Nanobody variants against a DUF4286 family protein

The target was a DUF4286 family protein from Bacteroidota: MILYNVTVSIDYDVHTNWLKWMKEVHVPNVLATGLFIENKIAKIHAEEEGGVSYSIQYLLKSWEDYHNYKKKFSLELQKEYHAAYGNKSVAFRTVLEILHHATT

The starting nanobody, numbered sequentially rather than by an antibody scheme, was: QLQLVESGGGLVQAGGSMRLSCAASGSVDSTRTGWHRQAPGKQRELVAAILGDFILYDDSVKGRFTISRDNTKNTVYLQMNSLKVEDTAVYYCARLVWDSDRYSTYWGQGTQVTVSS

Folding the sequences together gives this model.
């Protein structure tokens, strides 16, 4: 299982509108590629001036699905994000391999 | 309840054209609709999609395939021109629906497209 994580610091004055747009527009567009099996958006609770930080998590079954996303769709979906909030946020992208997952 | 019905598949010679249709039952407005294909022994892959205000194509079909929507018929089309043997696959339409903090993906049953040399 591969976790594609985007950490975003979004300007304080727009973070609520950004979250709504993420849920209603951007995340659905990413999921519609068919490569992802799960999305989570989590607020990062930290001391921060001028911004609010979030983790946007996309789960994939395999490295092949991640490489297909990166090769085929990632650029266009990042352009959509940049057009809407690129000048109001800073994003950092991390690719994680899930080595253990337990539930109770 | 959303049901998707694909039509238009079949046998066609290389260089030919074919149009696939994906009709949805029920009251589904602006949605995200994609055409996926699965060739034997391969994973299902997105070929073309309408995603809100923009359109995506896989590079292998760009310039040959055109996705379009007729909202009056609640139907999405895939016009496939200059068909190649490697376009042979089962083609599925899919629609992603957002409702009350849930994402649901609805798949059609698939239609076979066979391109002969």
């Amino acid at each position: 299982m591969i976790l594609y994580n985007v950490t975003v610091s979004i300007d304080y004055d727009v973070h609520t509108n950004w979250l709504k747009w993420m849920k209603e527009v951007h995340v659905p567009n990413v999921l519609a590629t068919g490569l992802f099996i799960e999305n989570k958006i989590a607020k990062i609770h930290a001391e921060e001036e001028g911004g609010v930080s979030y983790s946007i998590q996309y789960l994939l079954k395999s490295w092949e699905d991640y490489h297909n996303y990166k090769k085929k769709f990632s650029l266009e979906l990042q352009k959509e994000y940049h057009a809407a909030y690129g000048n109001k946020s800073v994003a950092f992208r991390t690719v994680l391999e899930i080595l253990h997952h337990a539930t109770t | 309840q959303l049901q998707l019905v694909e039509s238009g598949g079949g046998l066609v010679q290389a260089g030919g054209s074919m149009r696939l249709s994906c009709a949805a039952s029920g009251s589904v407005d602006s949605t995200r609709t994609g055409w996926h294909r699965q060739a034997p022994g391969k994973q299902r892959e997105l070929v073309a999609a309408i995603l809100g205000d923009f359109i995506l194509y896989d590079d292998s079909v760009k310039g040959r395939f055109t996705i379009s929507r007729d909202n009056t018929k609640n139907t999405v089309y895939l016009q496939m021109n200059s068909l190649k043997v490697e376009d042979t696959a089962v083609y599925y339409c899919a629609r992603l629906v957002w409702d009350s903090d849930r994402y649901s993906t609805y798949w059609g049953q698939g239609t076979q497209v066979t391109v002969s040399s």

Every statement about binding here rests on a computed assessment of a predicted structure, and nothing was measured.

The first trial, D53G+F54G in CDR2, had a large negative predicted effect. The binder's Phe54 had rested against target Leu77 and Glu80, whereas Asp53 had no lasting contact. With both side chains gone, the nanobody could not be placed reliably on the target. Lost packing or the flexibility of added glycines could have been responsible. The starting design was kept.

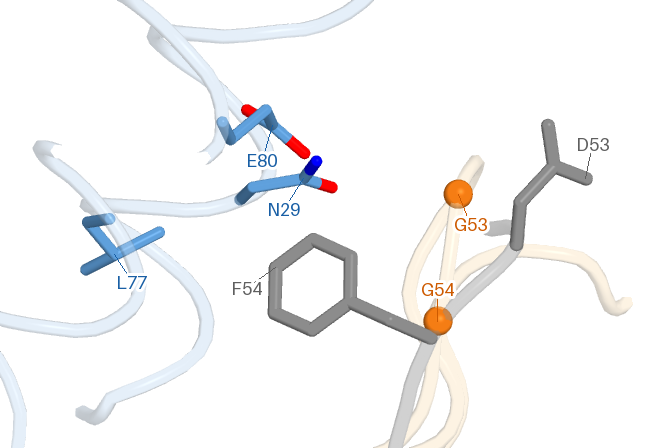
D53G+F54G is shown near target Asn29, Leu77 and Glu80, with old side chains in gray, new ones in orange and target residues in blue. Here and below, any dashes link polar atoms that lie close in one sampled model; the text follows the consensus of the predictions, so the two can differ.

R102Q+T105F, in CDR3, was expected to enhance affinity. Neither arginine nor glutamine at 102 engaged the target, and nor had Thr105, but Phe105 lay against target Leu31, Ala32 and Gly34, where a helix runs into a loop. Covering that nonpolar patch with a ring was a plausible source of the gain, although Gln102 may also have contributed. Both replacements were carried forward.

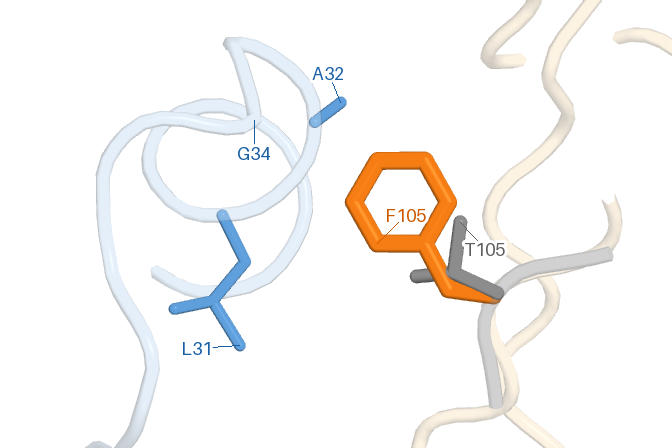
T105F is shown with target Leu31, Ala32 and Gly34.

With L96M+W98L, also in CDR3, predicted affinity stayed about the same. Met96 covered target Pro28, Leu31 and Ala32 just as leucine had, in keeping with their similar size and hydrophobicity. Trp98 had touched target Lys23 and Glu24, and the smaller Leu98 reached only Glu24. The pair was tolerated but was not adopted.

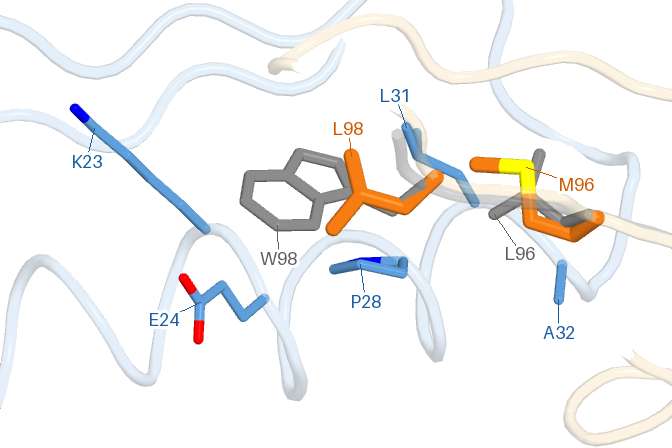
L96M+W98L is shown with target Lys23, Glu24, Pro28, Leu31 and Ala32.

R32Q+Y103N made the nanobody far less likely to bind, by the model. Arg32 in CDR1 had hydrogen-bonded to target Asn29 and the backbone of Glu24 and Val25, while lying against Pro28. Tyr103 in CDR3 had bonded to the backbone of target Lys23 and covered Val27, Pro28 and Leu31. The shorter amides probably could not supply this mix of reach and packing, but the variant gave no dependable structure in which to check.

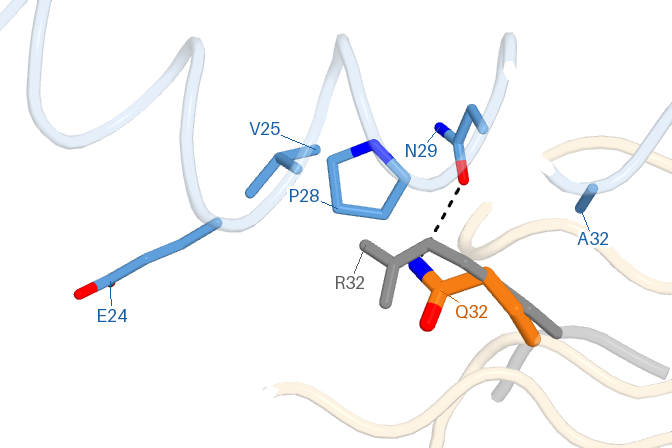
R32Q is shown with target Glu24, Val25, Pro28, Asn29 and Ala32.

The predicted effect of L96W was strongly negative. Where the binder's leucine had met target Pro28, Leu31 and Ala32, tryptophan touched only Ala32. Nearby, binder Arg32 lost its bond to target Val25 and binder Phe105 left target Gly34, and new CDR2 contacts did not compensate. The indole was probably too bulky for this spot and unsettled its neighbours.

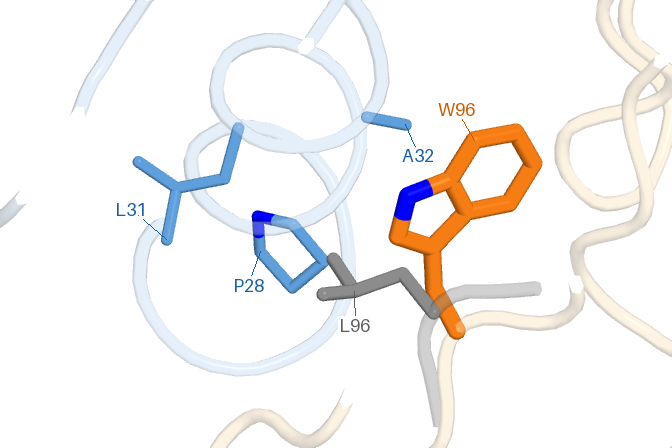
L96W is shown beside target Pro28, Leu31 and Ala32.

Y103Q was expected to reduce affinity sharply. Glutamine still reached target Pro28 and Leu31, but gave up the contact with Val27 and the hydrogen bond to the Lys23 backbone, and the binder's CDR2 contacts rearranged a little. A flexible polar side chain was apparently a poor substitute for a broad ring on this hydrophobic stretch of helix.

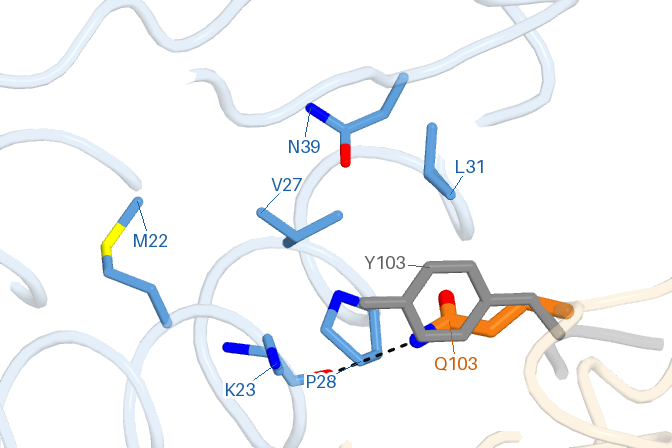
Y103Q is shown among target residues including Lys23, Val27, Pro28 and Leu31.

Next came Y103L+F105K, which by the model was much less likely to bind than the best design so far. Leu103 held only target Leu31, and Lys105 merely grazed target Gly34, leaving the patch that phenylalanine had covered. Losses elsewhere included the salt bridge from framework Glu45 to target Lys72. Removing both rings seemed to loosen the wider interface, though the blame could not be divided between them.

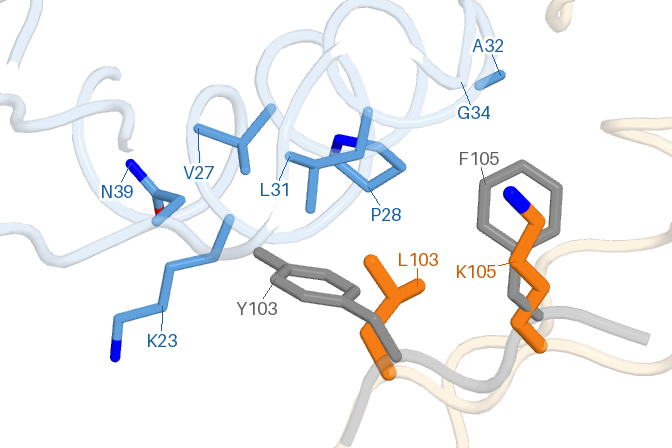
Y103L+F105K is shown with target residues including Lys23, Val27, Pro28, Leu31, Ala32 and Gly34.

For L51D, in CDR2, the predicted effect was large and negative. Leu51 had leaned on target Asn29, but aspartate found no stable partner and the nanobody shifted on the target. Binder Arg32, Trp98 and Tyr103 lost their contacts with target Val25, Glu24 and Val27, respectively. The cost of taking a carboxylate out of water without a matching charge may explain the movement.

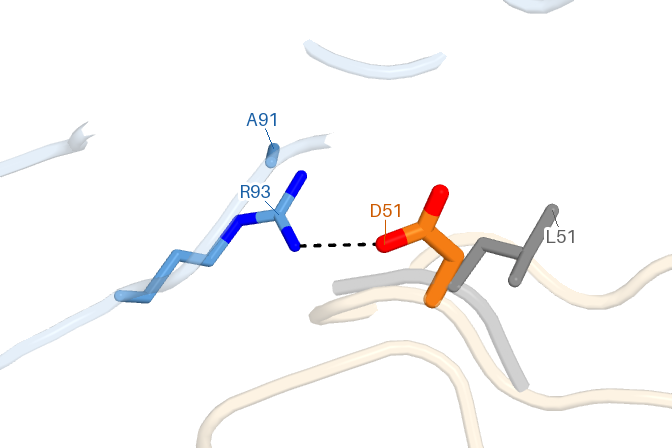
L51D is shown with the old binder laid onto the new pose, near target Ala91 and Arg93.

L96R left the nanobody far less likely to bind, according to the model. The leucine had sat on a nonpolar surface formed by target Pro28, Leu31 and Ala32, and with arginine no convincing arrangement of the complex emerged. Taken with the methionine and tryptophan variants, this suggested that the position needed both hydrophobicity and moderate size.

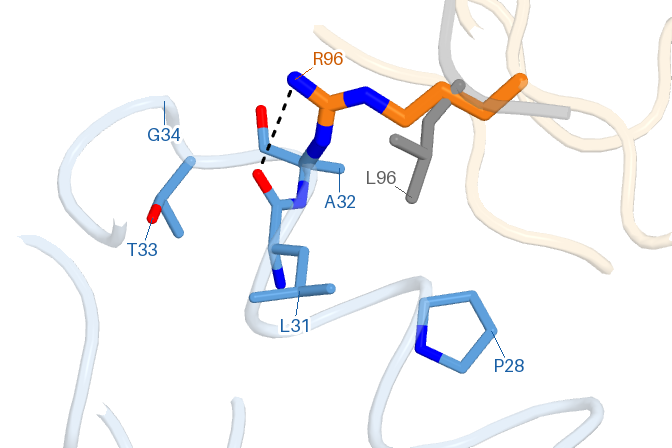
L96R is shown with target Pro28, Leu31, Ala32, Thr33 and Gly34.

R32F was expected to reduce affinity greatly. Phenylalanine could make none of arginine's side-chain hydrogen bonds, and it touched only target Ala32. Binder Leu96 and Phe105 both lost their hold on that same alanine, so the ring may have crowded out useful CDR3 packing as well as removing the polar links.

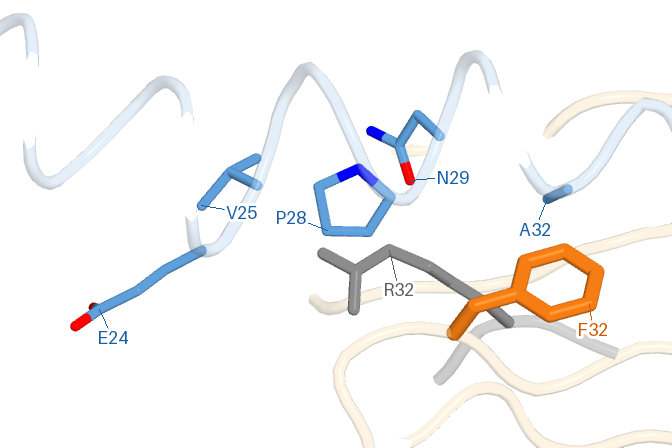
R32F is shown beside target Glu24, Val25, Pro28, Asn29 and Ala32.

At the same position, R32L had a negative predicted effect, though a milder one than R32F. Leucine lay against target Pro28, Asn29 and Ala32, preserving more of arginine's packing. The hydrogen bonds were still missing, however, and binder Leu96 and Phe105 again lost contacts. Packing alone seemed to do only part of the arginine's job.

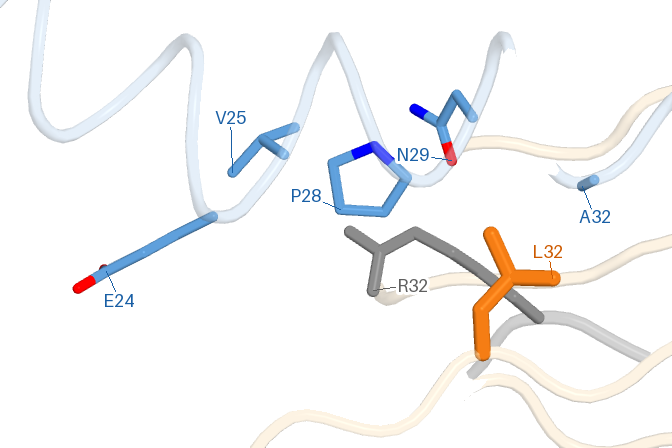
R32L is shown beside target Glu24, Val25, Pro28, Asn29 and Ala32.

R32P+Y103W was more likely to bind, by the model, and became the best design so far. Binder Pro32 sat against target Pro28 and Ala32, and Trp103 covered target Pro28 and Leu31. The hydrogen bonds from both positions disappeared, while in CDR2 Leu51 gained target Val25 and Phe54 gained target Asn29 and Glu76. The broad indole or the added CDR2 packing might have outweighed the lost bonds, but this trial alone could not say which replacement helped.

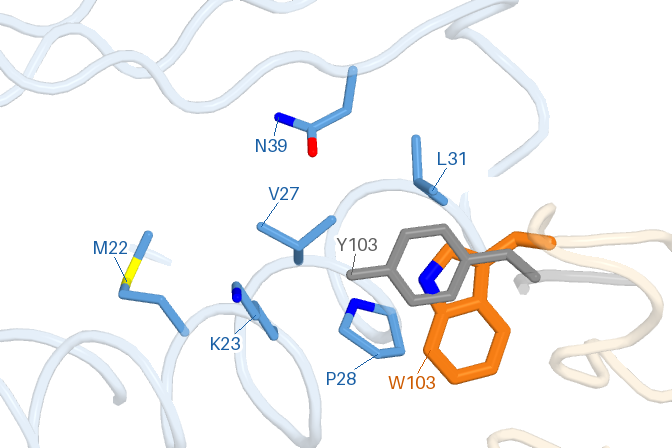
Y103W is shown among target residues including Lys23, Val27, Pro28 and Leu31.

F54G+F105W had an essentially neutral predicted effect and was not kept. Glycine gave up the contacts of Phe54 with target Asn29, Glu76, Leu77 and Glu80, while Trp105 retained target Ala32 but not Gly34. The contacts did not explain why so much could be lost at so little cost. Either Phe54 mattered less in this background than its packing implied, or Trp105 compensated in some other way.

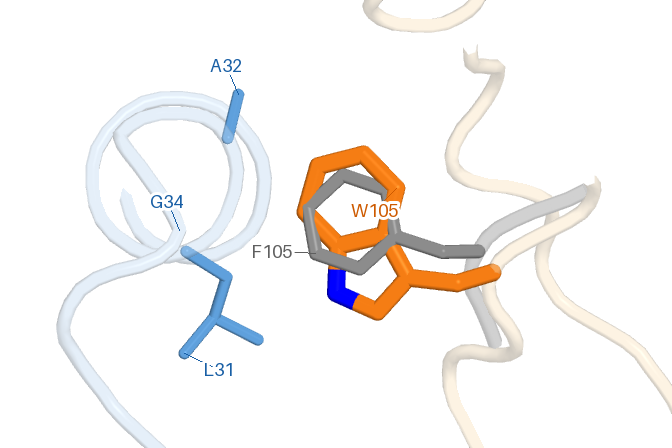
F105W is shown with target Leu31, Ala32 and Gly34.

P32R was expected to enhance affinity and was carried forward. The restored arginine again hydrogen-bonded to target Asn29 and the backbone of Glu24 and Val25, which proline could not do, and it stayed against Pro28. The resulting design differed from the R102Q+T105F variant only by Y103W and ranked above it. The predictions therefore favored tryptophan over tyrosine at 103, and the earlier pair had gained in spite of its proline.

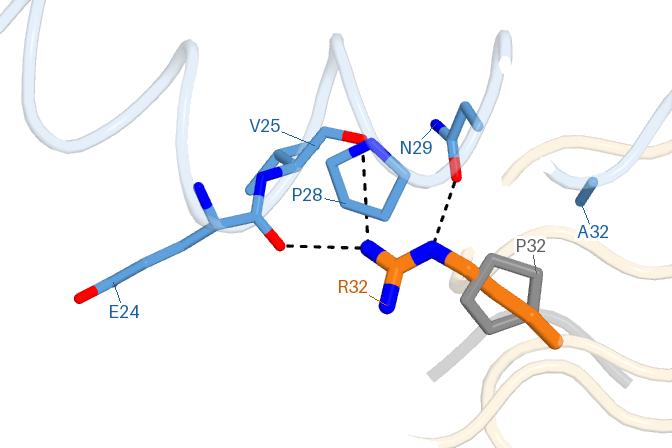
P32R is shown with target Glu24, Val25, Pro28, Asn29 and Ala32.

The predicted effect of I55D, in CDR2, was positive, making this the best design so far. Neither isoleucine nor aspartate made a persistent contact with the target, so direct contacts offered no explanation. An influence on the shape of CDR2 or on the nanobody's surface charge was possible but remained conjecture.

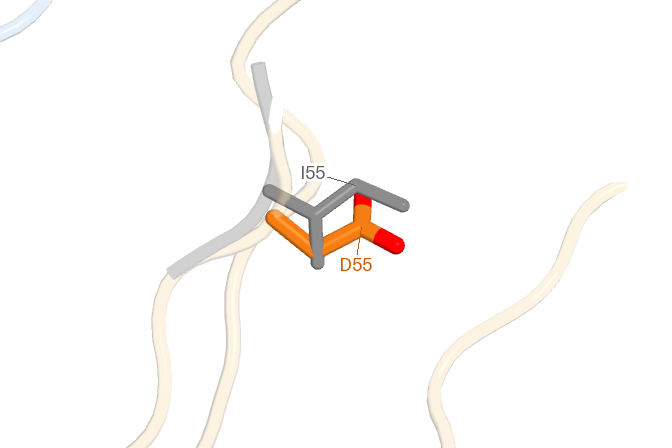
I55D is shown with no target residue close enough to be drawn.

With L51R, the nanobody was much less likely to bind, by the model. Arginine still touched target Asn29, but elsewhere binder Arg32 came away from target Ala32, framework Gln43 lost a hydrogen bond to target Asp65, and binder Asp58 stopped packing against target Lys72. Since both charges had now fared badly at 51, a compact, uncharged side chain seemed the better fit.

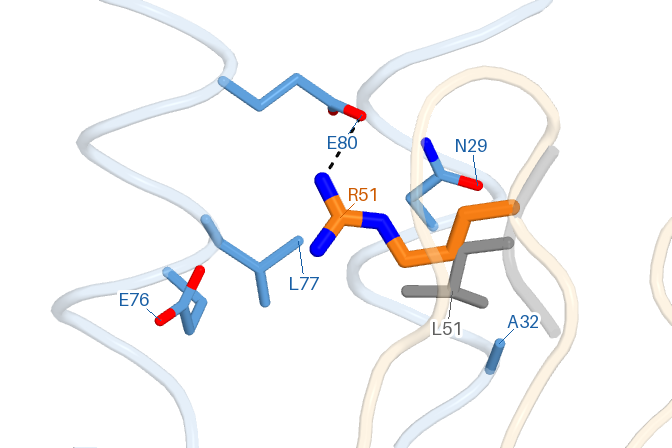
L51R is shown with target Asn29, Ala32, Glu76, Leu77 and Glu80.

D58M+W103H was expected to reduce affinity severely. Asp58 in CDR2 had formed a salt bridge with target Lys72, whereas methionine only brushed Lys72 and Phe73. His103 kept target Leu31 but lost Pro28, and the whole nanobody moved. The missing charge pair and the smaller, more polar ring were both credible causes.

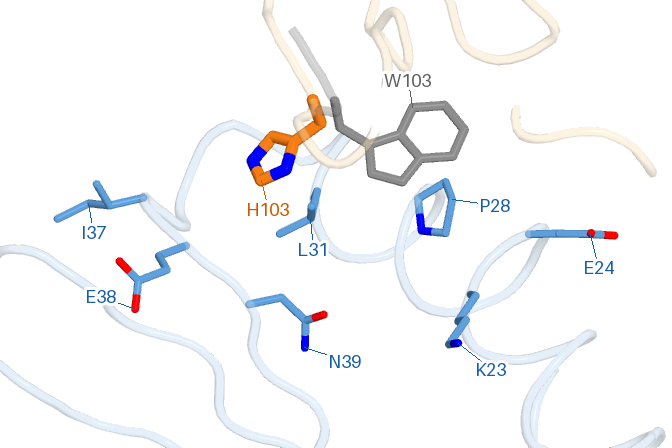
W103H is shown among target residues including Lys23, Glu24, Pro28 and Leu31.

For R32M+D58W, the predicted effect was strongly negative. Binder Met32 touched target Pro28 but made no hydrogen bonds. Trp58 lay against target Lys72 and Phe73 without the aspartate's salt bridge, and the bridge from binder Glu45 to that lysine went too. Nonpolar packing apparently could not replace these polar interactions, although the share due to each replacement was unknown.

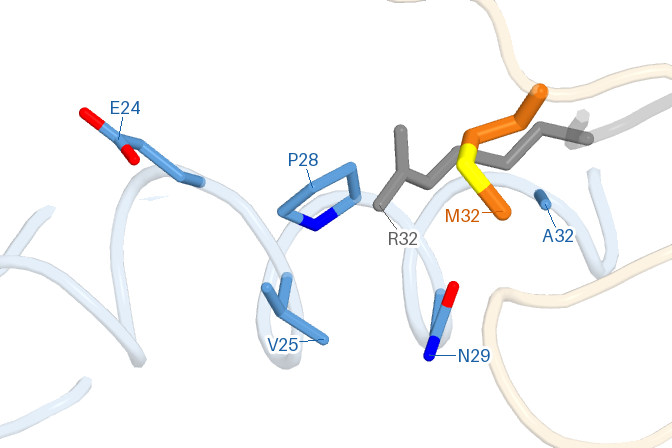
R32M is shown with target Glu24, Val25, Pro28, Asn29 and Ala32.

W103Q made binding far less likely in the model. Glutamine retained target Pro28 but lost Leu31, and binder Arg32 no longer reached target Ala32. As with Y103Q, the likely reason was the loss of a large aromatic face over the helix's hydrophobic side chains.

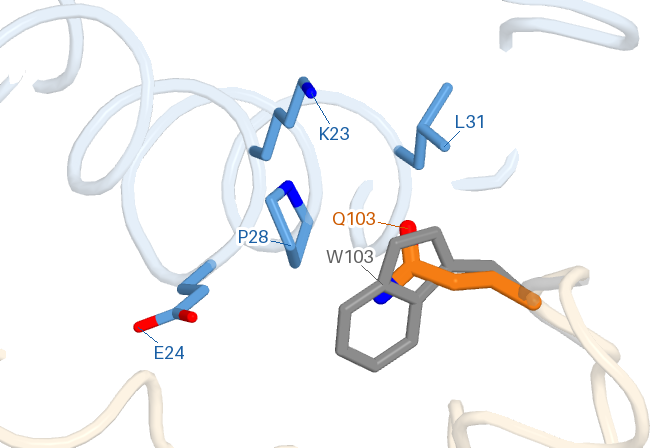
W103Q is shown beside target Lys23, Glu24, Pro28 and Leu31.

The best design overall carried I55D+R102Q+Y103W+T105F. Its interface was predicted with confidence, and by the model it was far more likely to bind than the starting nanobody. Its sequence was: QLQLVESGGGLVQAGGSMRLSCAASGSVDSTRTGWHRQAPGKQRELVAAILGDFDLYDDSVKGRFTISRDNTKNTVYLQMNSLKVEDTAVYYCARLVWDSDQWSFYWGQGTQVTVSS

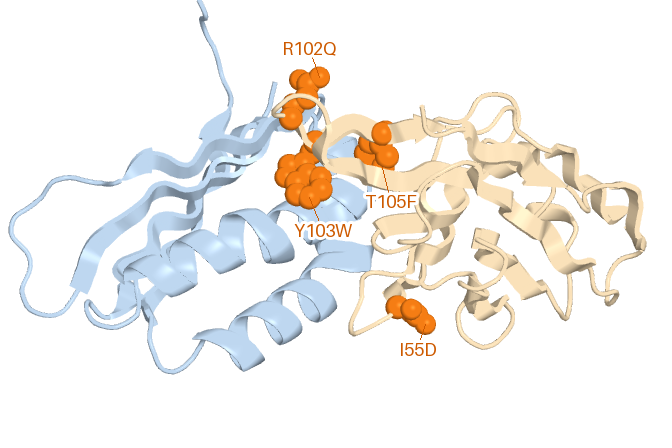
The whole final complex is shown with the target in pale blue, the binder in pale orange and the side chains that differ from the start as orange spheres.

The predictions favored a binder that covered the target's nonpolar patch at Pro28, Leu31 and Ala32 with CDR3. That meant a large aromatic residue at binder position 103, with tryptophan ahead of tyrosine, and a medium-sized hydrophobic one such as leucine or methionine at 96. A ring at 105 also appeared useful, although it was only ever changed alongside another residue. In CDR1, arginine was preferred at 32, probably because it could both lie against target Pro28 and hydrogen-bond to Asn29 and the helix backbone.

Beyond that patch, the favored design placed binder Leu51 against target Asn29 and paired binder Glu45 and Asp58 with target Lys72, though neither acid was tested alone. Binder Leu46 and Leu56 met target Phe73 but were never varied, and Asp55 was favored without an evident contact. Binder Trp98 and Phe54 could each be lost in one paired trial with little predicted change. The things to avoid in the binder were charge at 51, bulk or positive charge at 96, smaller or more polar side chains at 103, nonpolar substitutes for Arg32, and glycines at 53 and 54 together.